# Minibinder design review: CB1 cannabinoid receptor-interacting protein 1

The binder covers a patch of strands, loops and a short helix on CB1 cannabinoid receptor-interacting protein 1 from catfish (Siluroidei). The surface is rich in lysine and arginine, with a histidine, a tryptophan and a tyrosine among the charges.

Target sequence: MIGVPQLIKIAFSLKSTSGEGHVFFKADGTRFDQNRTIKLLTGTKYKIEVTVKPGAAEVTSMSIGGVMFPLEQKSKDPQAVVYSAMYNTEGVAHTKSGKRECVQVGIKFMSAGLFETTWQVKFYNYKKRNHCQWGSSFRSIEYQCKTIDPHGLMSISKETYL

Starting binder, 87 residues: LRAAYRRLAPQLAGGEFPSFEAADRRLKRAFRREVREARRRIGSRGAFRRYERELRRELYRRLNRLEDLDLEASDRREAREARRRGQ

Modelled complex:
């Protein structure tokens, strides 16, 4: 069972399809479980690009917020594979003031195990889009991961907003 | 910076200030004023840059709180209106 640990990098790029395209976070410090809160609109779609390194680390499925997504493979070479998906926030309720939401993110690999993380999110309805488009913009969230067990949960050693 | 925040926070919380965008502009103006005053007071370039970085962090921490207060006030207004309609 035990093999050489596999190092995997996973990068999530989020881009709005309904407007400016930039996604923002705000710094909450220690007020909630996480220091940063990702700001998303309800009732819209986000283009998600997932880049996995190395390219041999094939993905079988992805979920966000408990919803499984069809993945479209955009490119693949030995260094990286890129997948595309649409994250639909239709039907998601806006986040009440003083609250934050936990959004579960999962990626199942063919032979490298399972990636899981939680995003701290605030969902805004459209009439408050000016608030949603305020804060710090970012292009992607990158994870450095390790796995030993092809059926086990990956260990995340680093999370970086870029 | 602190004095401006203390004046703006209750107004946004009560829904009495025109907008978060206006409060954002006012707090940033206070920040720029304080940076100009610090530039004259602090002779060391390194010490000034550290001061400016810390003040900028405080600016955005306070802006984040003002945004939350504005959103809270908006949510309270919506809840009151919903009760009046008999929802």
């Amino acid at each position: 069972m035990i093999g050489v640990p596999q190092l995997i990098k996973i990068a999530f790029s989020l881009k709005s399809t309904s407007g400016e395209g930039h996604v923002f976070f705000k710094a909450d410090g220690t007020r909630f479980d996480q220091n940063r809160t990702i700001k998303l609109l309800t009732g819209t779609k986000y283009k998600i690009e997932v880049t996995v390194k190395p390219g041999a680390a094939e993905v079988t499925s992805m979920s966000i917020g408990g919803v499984m997504f069809p993945l479209e493979q955009k490119s693949k070479d030995p260094q990286a594979v890129v997948y595309s998906a649409m994250y639909n926030t239709e039907g998601v309720a806006h986040t009440k003031s003083g609250k934050r939401e936990c959004v579960q993110v999962g990626i199942k690999f063919m032979s490298a195990g399972l990636f899981e993380t939680t995003w701290q999110v605030k969902f805004y309805n459209y009439k408050k889009r000016n608030h949603c488009q305020w804060g710090s913009s970012f292009r992607s969230i990158e994870y450095q991961c390790k796995t030993i067990d092809p059926h086990g949960l990956m260990s995340i050693s680093k999370e970086t907003y870029l | 910076l602190r004095a401006a925040y203390r004046r703006l926070a209750p107004q946004l919380a009560g829904g009495e200030f025109p907008s978060f965008e206006a409060a954002d502009r006012r707090l940033k103006r206070a920040f720029r004023r304080e940076v100009r005053e610090a530039r004259r007071r602090i002779g060391s370039r390194g010490a000034f840059r550290r001061y400016e970085r810390e003040l900028r962090r405080e600016l955005y921490r306070r802006l984040n709180r003002l945004e939350d207060l504005d959103l809270e006030a908006s949510d309270r207004r919506e809840a009151r209106e919903a009760r009046r309609r008999g929802q």

Nothing here has been made or assayed, so all structures and effects on binding are computed.

The target's K26, K39, K122 and Y124 lie on strands, N130 and H131 in the helix, and R31, S97, R100, K127, K128 and W134 in loops. The binder meets this surface with its second and third helices. Each variant is built from and compared with the incumbent, the best design so far.

## E21L and Y60W

Binder E21, in helix 2, hydrogen-bonds to the target's N130, while Y60, in helix 3, only grazes W134. Together the mutations are predicted to be beneficial, and the variant becomes the incumbent.

L21 gives up the hydrogen bond and just brushes W134, but W60 lies against the target's A27, W134 and G135. The larger ring may cover more surface, although neither mutation is tested alone.

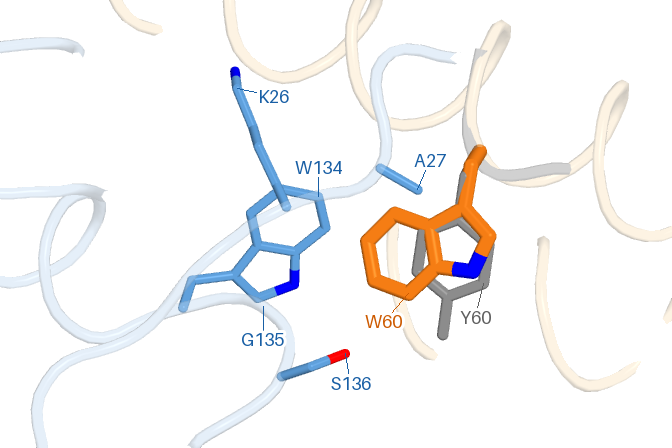
Y60W near target A27, W134 and G135, with the old binder laid onto the new pose; in close-ups the old side chain is gray, the new one orange and target residues blue. The close-ups each come from a single predicted structure, whose polar contacts are dashed; the text goes by what most predictions agree on, which may be fewer bonds.

## E67Q, D68F and D75E

These acids sit on binder helix 3. E67 forms salt bridges with the target's K26 and K39, hydrogen-bonds to Y124 and H131, and touches W134; D68 pairs with R31, and D75 with K128. The combination is predicted to be strongly deleterious.

No reliable pose emerges, so new contacts cannot be read. Removing negative charge opposite a basic surface is a plausible cause.

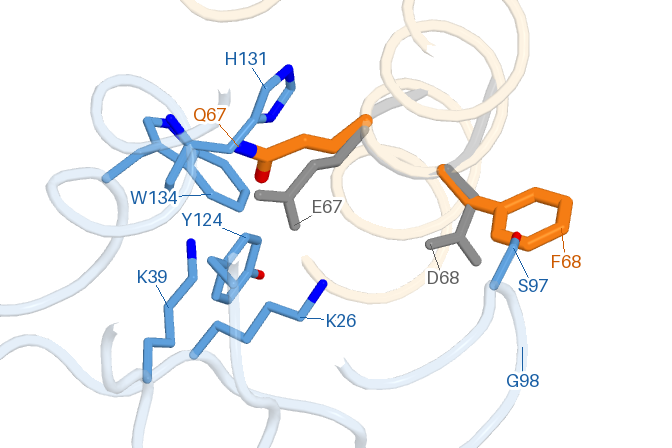
E67Q and D68F near target K26, K39, Y124 and H131, with the variant laid onto the earlier design's pose.

## F20M, W60Y and L63E

Binder F20, in helix 2, rests against the target's H131 and W134. In helix 3, W60 covers A27, W134 and G135, and L63 touches W134. The predicted effect is neutral, so the incumbent stays.

M20 and E63 keep their predecessors' partners, while Y60 retains only A27. Binder L21 settles against the target's Q133 and W134, perhaps offsetting that loss and the loss of E67's bridge to K39.

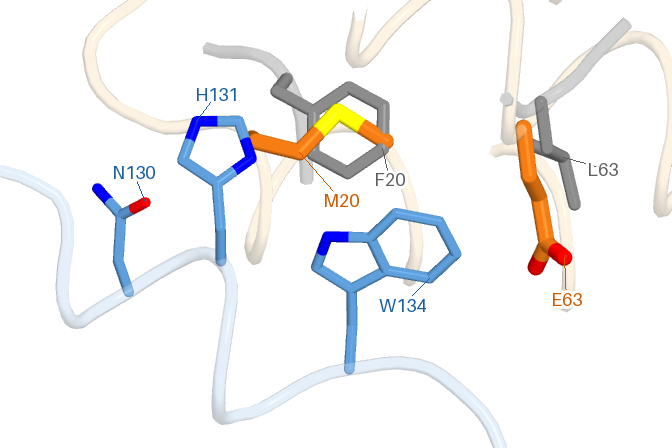
F20M and L63E beside target N130, H131 and W134.

## F20H, L71T and S74K

Binder F20 contacts the target's H131 and W134. On helix 3, L71 sits against Y124, K128 and H131, and S74 skims K128. This variant is predicted to be severely deleterious.

Its placement on the target is uncertain. Making hydrophobic contacts more polar could be responsible, as could putting a lysine next to the target's K128.

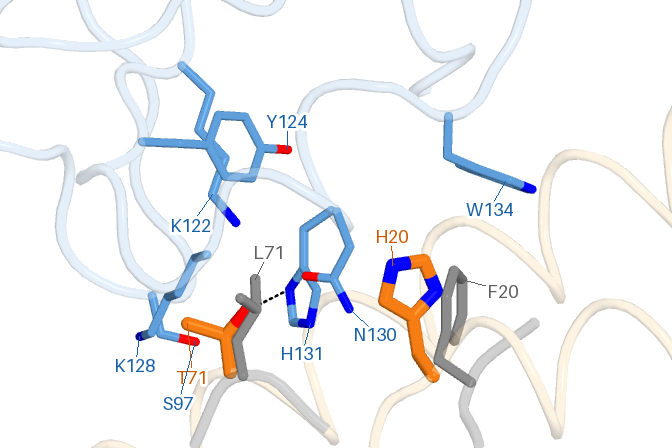
L71T and F20H with target Y124, K128, H131 and W134.

## S19A

Binder S19, in helix 2, has no persistent contact with the target. Alanine here is predicted to be strongly beneficial and is carried forward in the new incumbent.

A19 makes no persistent contact either, so the interface does not explain the gain. An effect on the binder's own helix, next to F20, is possible but unproven.

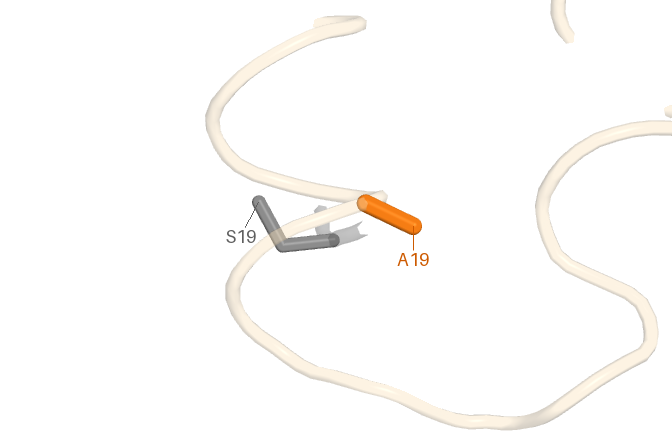
S19A, with no target residue close enough to draw.

## R49E

Binder R49, in helix 3, also lacks a stable target contact. Reversing its charge is predicted to be neutral, and the mutation is not kept.

E49 finds no partner, which suggests that added negative charge does little away from the interface.

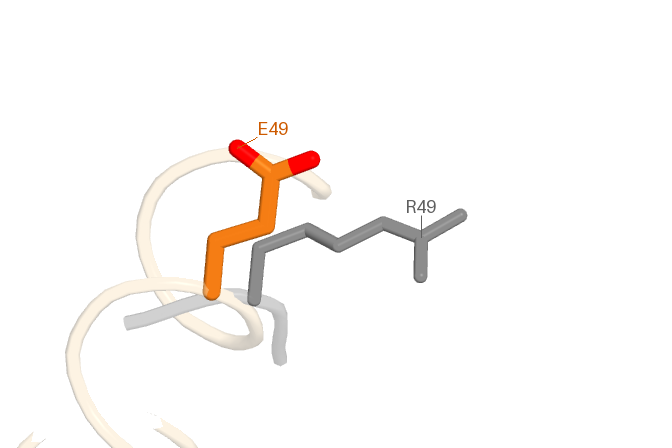
R49E, with no target residue near enough to be shown.

## F20M, L71V and E78L

In the incumbent, F20 meets the target's H131 and W134, L71 meets K128 and H131, and E78, farther along helix 3, pairs with K128. A deleterious effect is predicted for the set.

M20 keeps only W134, V71 keeps only H131, and L78 merely brushes K127 and K128. Binder E67 also loses its hydrogen bond to H131. Thinner packing and the missing salt bridge probably share the cost.

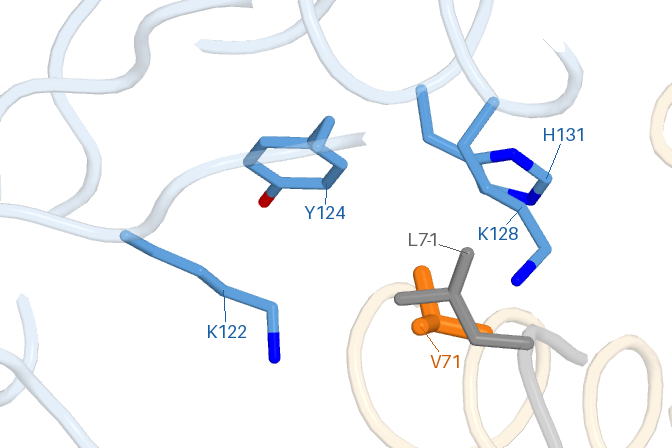
L71V among target K122, Y124, K128 and H131.

## F20D

This mutation replaces the binder ring that lies against the target's H131 and W134. Aspartate is predicted to be highly deleterious.

The pose shifts and D20 makes only glancing contact with N130, while binder F17 leaves N130 and W60 leaves A27. A short, charged side chain seems unable to supply the nonpolar surface these target rings need.

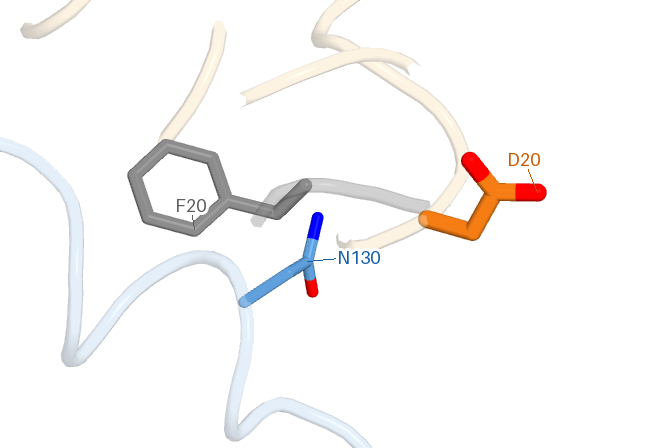
F20D beside target N130, with the old binder laid onto the new pose.

## E72F

Binder E72, in helix 3, touches and hydrogen-bonds to S97 in a target loop. The prediction for phenylalanine is deleterious.

F72 hardly reaches S97 and cannot replace the hydrogen bond. Binder D68 gains a bridge to the target's K26, apparently too little to compensate.

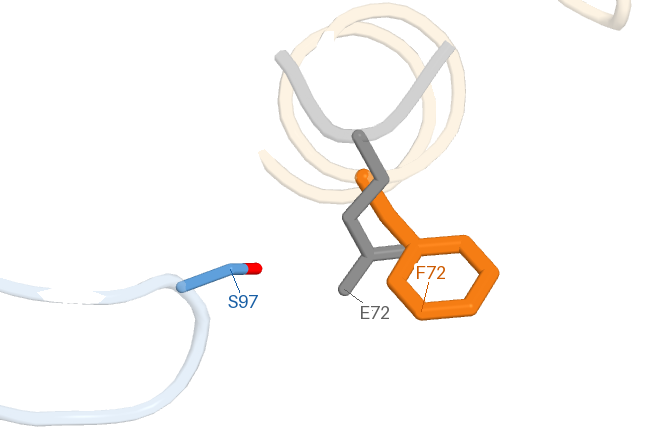
E72F next to target S97.

## W60L and N64K

Binder W60 covers the target's A27, W134 and G135. A helical turn later, N64 touches K26 and hydrogen-bonds to D28 and the backbone of A27. The pair is predicted to be strongly deleterious.

L60 has no lasting target contact. K64 keeps the backbone bond and touches K26 and D28, but brings positive charge to a basic region. Either the lost ring or the added charge could account for the result.

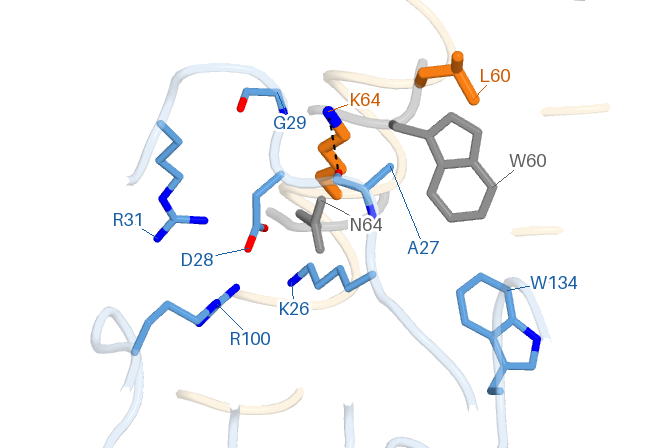
N64K and W60L near target K26, A27, D28, R31 and W134.

## D24P and L71Y

Binder D24, in helix 2, touches and hydrogen-bonds to the target's W134, and L71 contacts K128 and H131. These mutations are predicted to be neutral together, and neither is adopted.

P24 still touches W134, without the hydrogen bond. Y71 adds contact with Y124 and a backbone hydrogen bond to H131, while binder F17 loses N130 and H131. Gains and losses may cancel, and position 71 appears to have room for a ring.

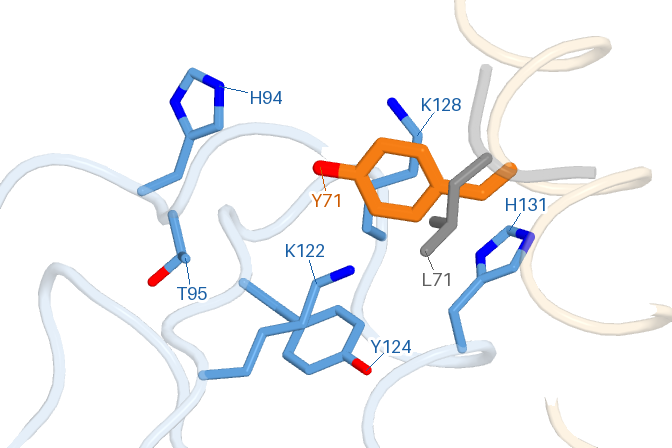
L71Y with target K122, Y124, K128 and H131.

## D24S, W60Y and N64D

Binder D24 hydrogen-bonds to the target's W134, W60 covers A27, W134 and G135, and N64 engages K26, A27 and D28. The variant is predicted to be beneficial and takes over as incumbent with all three mutations.

D64 forms salt bridges with the target's K26, R31 and R100, despite the like charge of D28 nearby. Y60 lies along A27, D28 and G29, and S24 still touches W134. Binder E67 gains a bridge to K122, while D68 loses its bridge to R31. Better charge pairing at position 64 is a likely contributor, though it is not isolated.

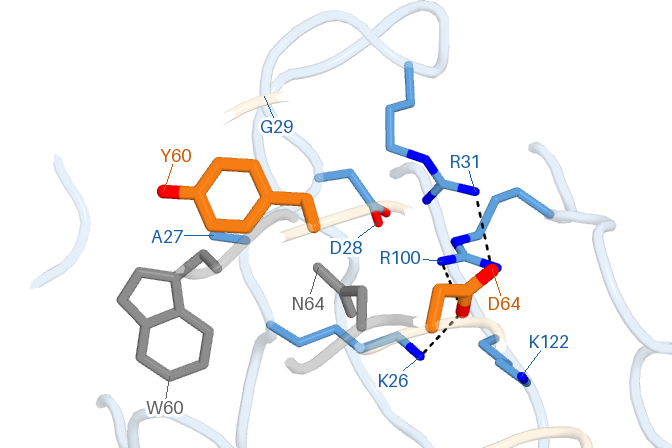
N64D and W60Y near target K26, A27, D28, G29, R31 and R100.

## L71E and S74D

Binder L71 rests against the target's Y124, K128 and H131, and S74 against K128. Acids at both positions are predicted to be deleterious.

E71 bridges to K122 and D74 to K128, but position 71 loses its packing against Y124 and K128, and binder E67 loses K122. The new charges may simply compete for lysines that were already paired, at the expense of a hydrophobic contact.

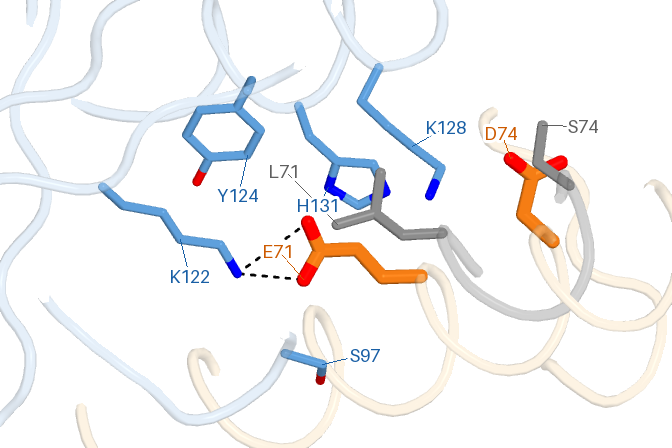
L71E and S74D with target K122, Y124, K128 and H131.

## R61Q, D64Q and D68Y

On binder helix 3, R61 leans on the target's R31, and D64 pairs with K26, R31 and R100. D68 bridges to K122, touches S97 and hydrogen-bonds to the G98 backbone. The predicted outcome is strongly deleterious.

The complex cannot be modelled with confidence. Stripping acids from the basic cluster is the likeliest explanation, but the mutations cannot be separated.

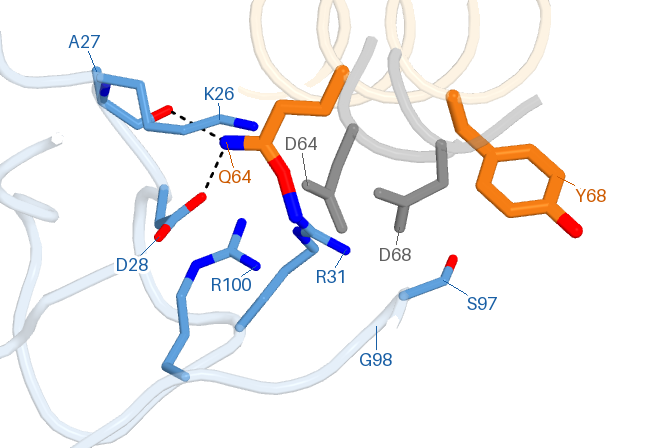
D64Q and D68Y near target K26, R31, S97, G98 and R100.

## E67R

Binder E67 now pairs with the target's K26, K39 and K122 and hydrogen-bonds to Y124 and H131. Arginine in its place is predicted to be severely deleterious.

The binder adopts a different pose, in which R67 hydrogen-bonds to the backbone of target R31. Repulsion from the lysines probably drives it from the original site.

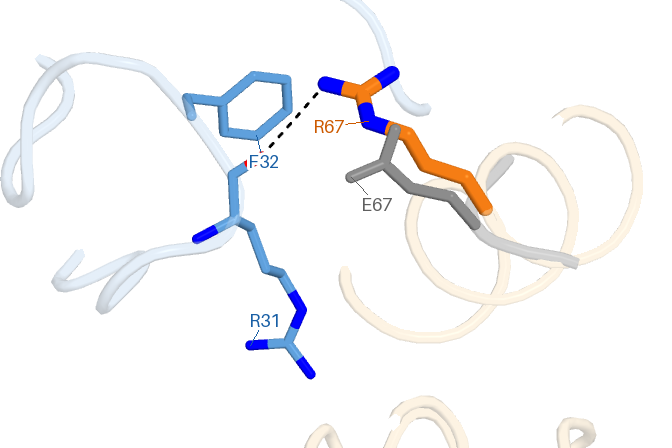
E67R near target R31 and F32, with the old binder laid onto the new pose.

## E67Y

Here tyrosine replaces the same binder glutamate, amid the target's K26, K39, K122, Y124 and H131. It is predicted to be strongly deleterious.

Y67 contacts K26, H131 and W134 and hydrogen-bonds to K39, Y124 and the H131 backbone. However, the pose shifts, and binder F20, S24 and Y60 lose their hold on H131, W134 and A27, respectively. These new contacts apparently cannot substitute for a well-placed negative charge.

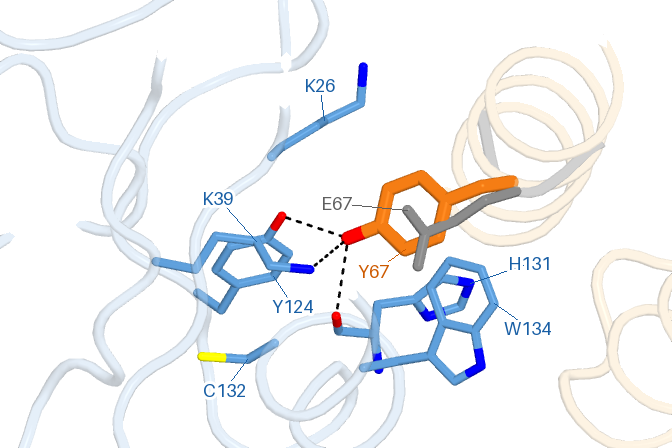
E67Y among target K26, K39, Y124, H131 and W134, with the old binder laid onto the new pose.

## F17L, L21E and D75E

In binder helix 2, F17 lies against the target's N130 and H131, and L21 grazes W134; in helix 3, D75 pairs with K128. A strongly deleterious effect is predicted.

L17 keeps the same partners and E21 touches W134, but E75 contacts K128 without a salt bridge. Hydrogen bonds from binder E67 to H131 and from E72 to S97 also disappear. These polar losses may matter, though no single mutation can be blamed.

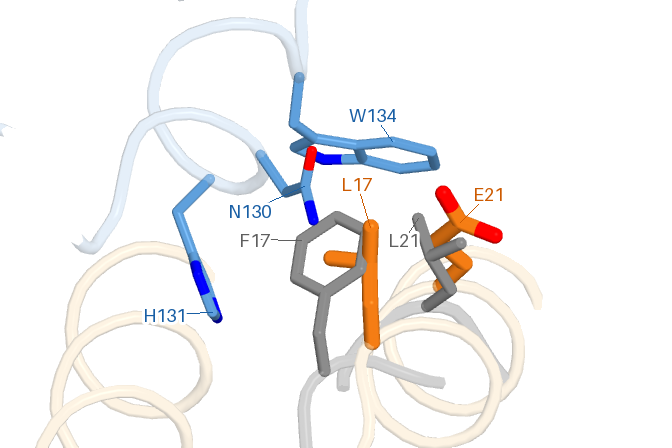
F17L and L21E beside target N130, H131 and W134.

## The final design and what the target favors

The best design overall is the incumbent produced by D24S, W60Y and N64D. It differs from the start by S19A, E21L, D24S and N64D, with position 60 back at tyrosine. Its interface is modelled with confidence, and it is predicted to be a large improvement on the starting binder.

Final binder: LRAAYRRLAPQLAGGEFPAFLAASRRLKRAFRREVREARRRIGSRGAFRRYERELRRELYRRLDRLEDLDLEASDRREAREARRRGQ

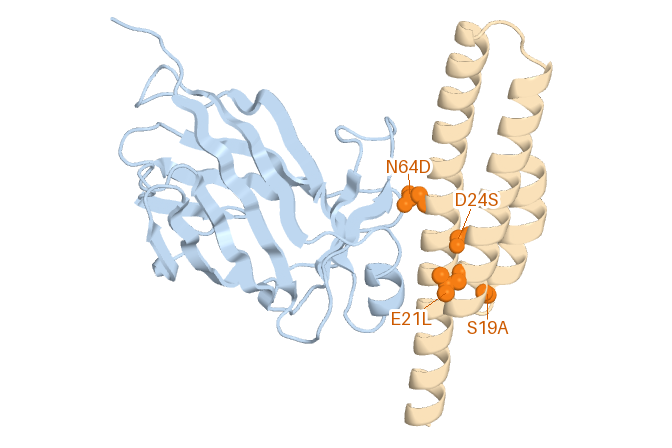
The final complex, with the target in pale blue, the binder in pale orange and side chains that differ from the start as orange spheres.

The predictions favor acids on helix 3 that line up with the target's basic residues. The clearest case is binder E67, facing K26, K39 and K122, where arginine and tyrosine each fail on their own. Binder D64 serves K26, R31 and R100, D68 serves K122, and D75 and E78 serve K128, though evidence for these comes from combined mutations. E72 supplies a hydrogen bond to the target's S97 that phenylalanine cannot.

They also favor bulky, largely nonpolar side chains around those charges: phenylalanine at binder position 20 against H131 and W134, leucine or possibly tyrosine at 71 against Y124, K128 and H131, and an aromatic ring at 60 beside A27. Methionine at 20 is tolerated in one combination but not another. Alanine is preferred to serine at 19, for reasons the contacts do not reveal.

The changes predicted to be worth avoiding are positive charge facing the basic cluster, removal of the central acids, and short or polar side chains at positions 20 and 71. Extra negative charge is no general remedy: it appears useful only where it meets a basic partner without displacing hydrophobic packing.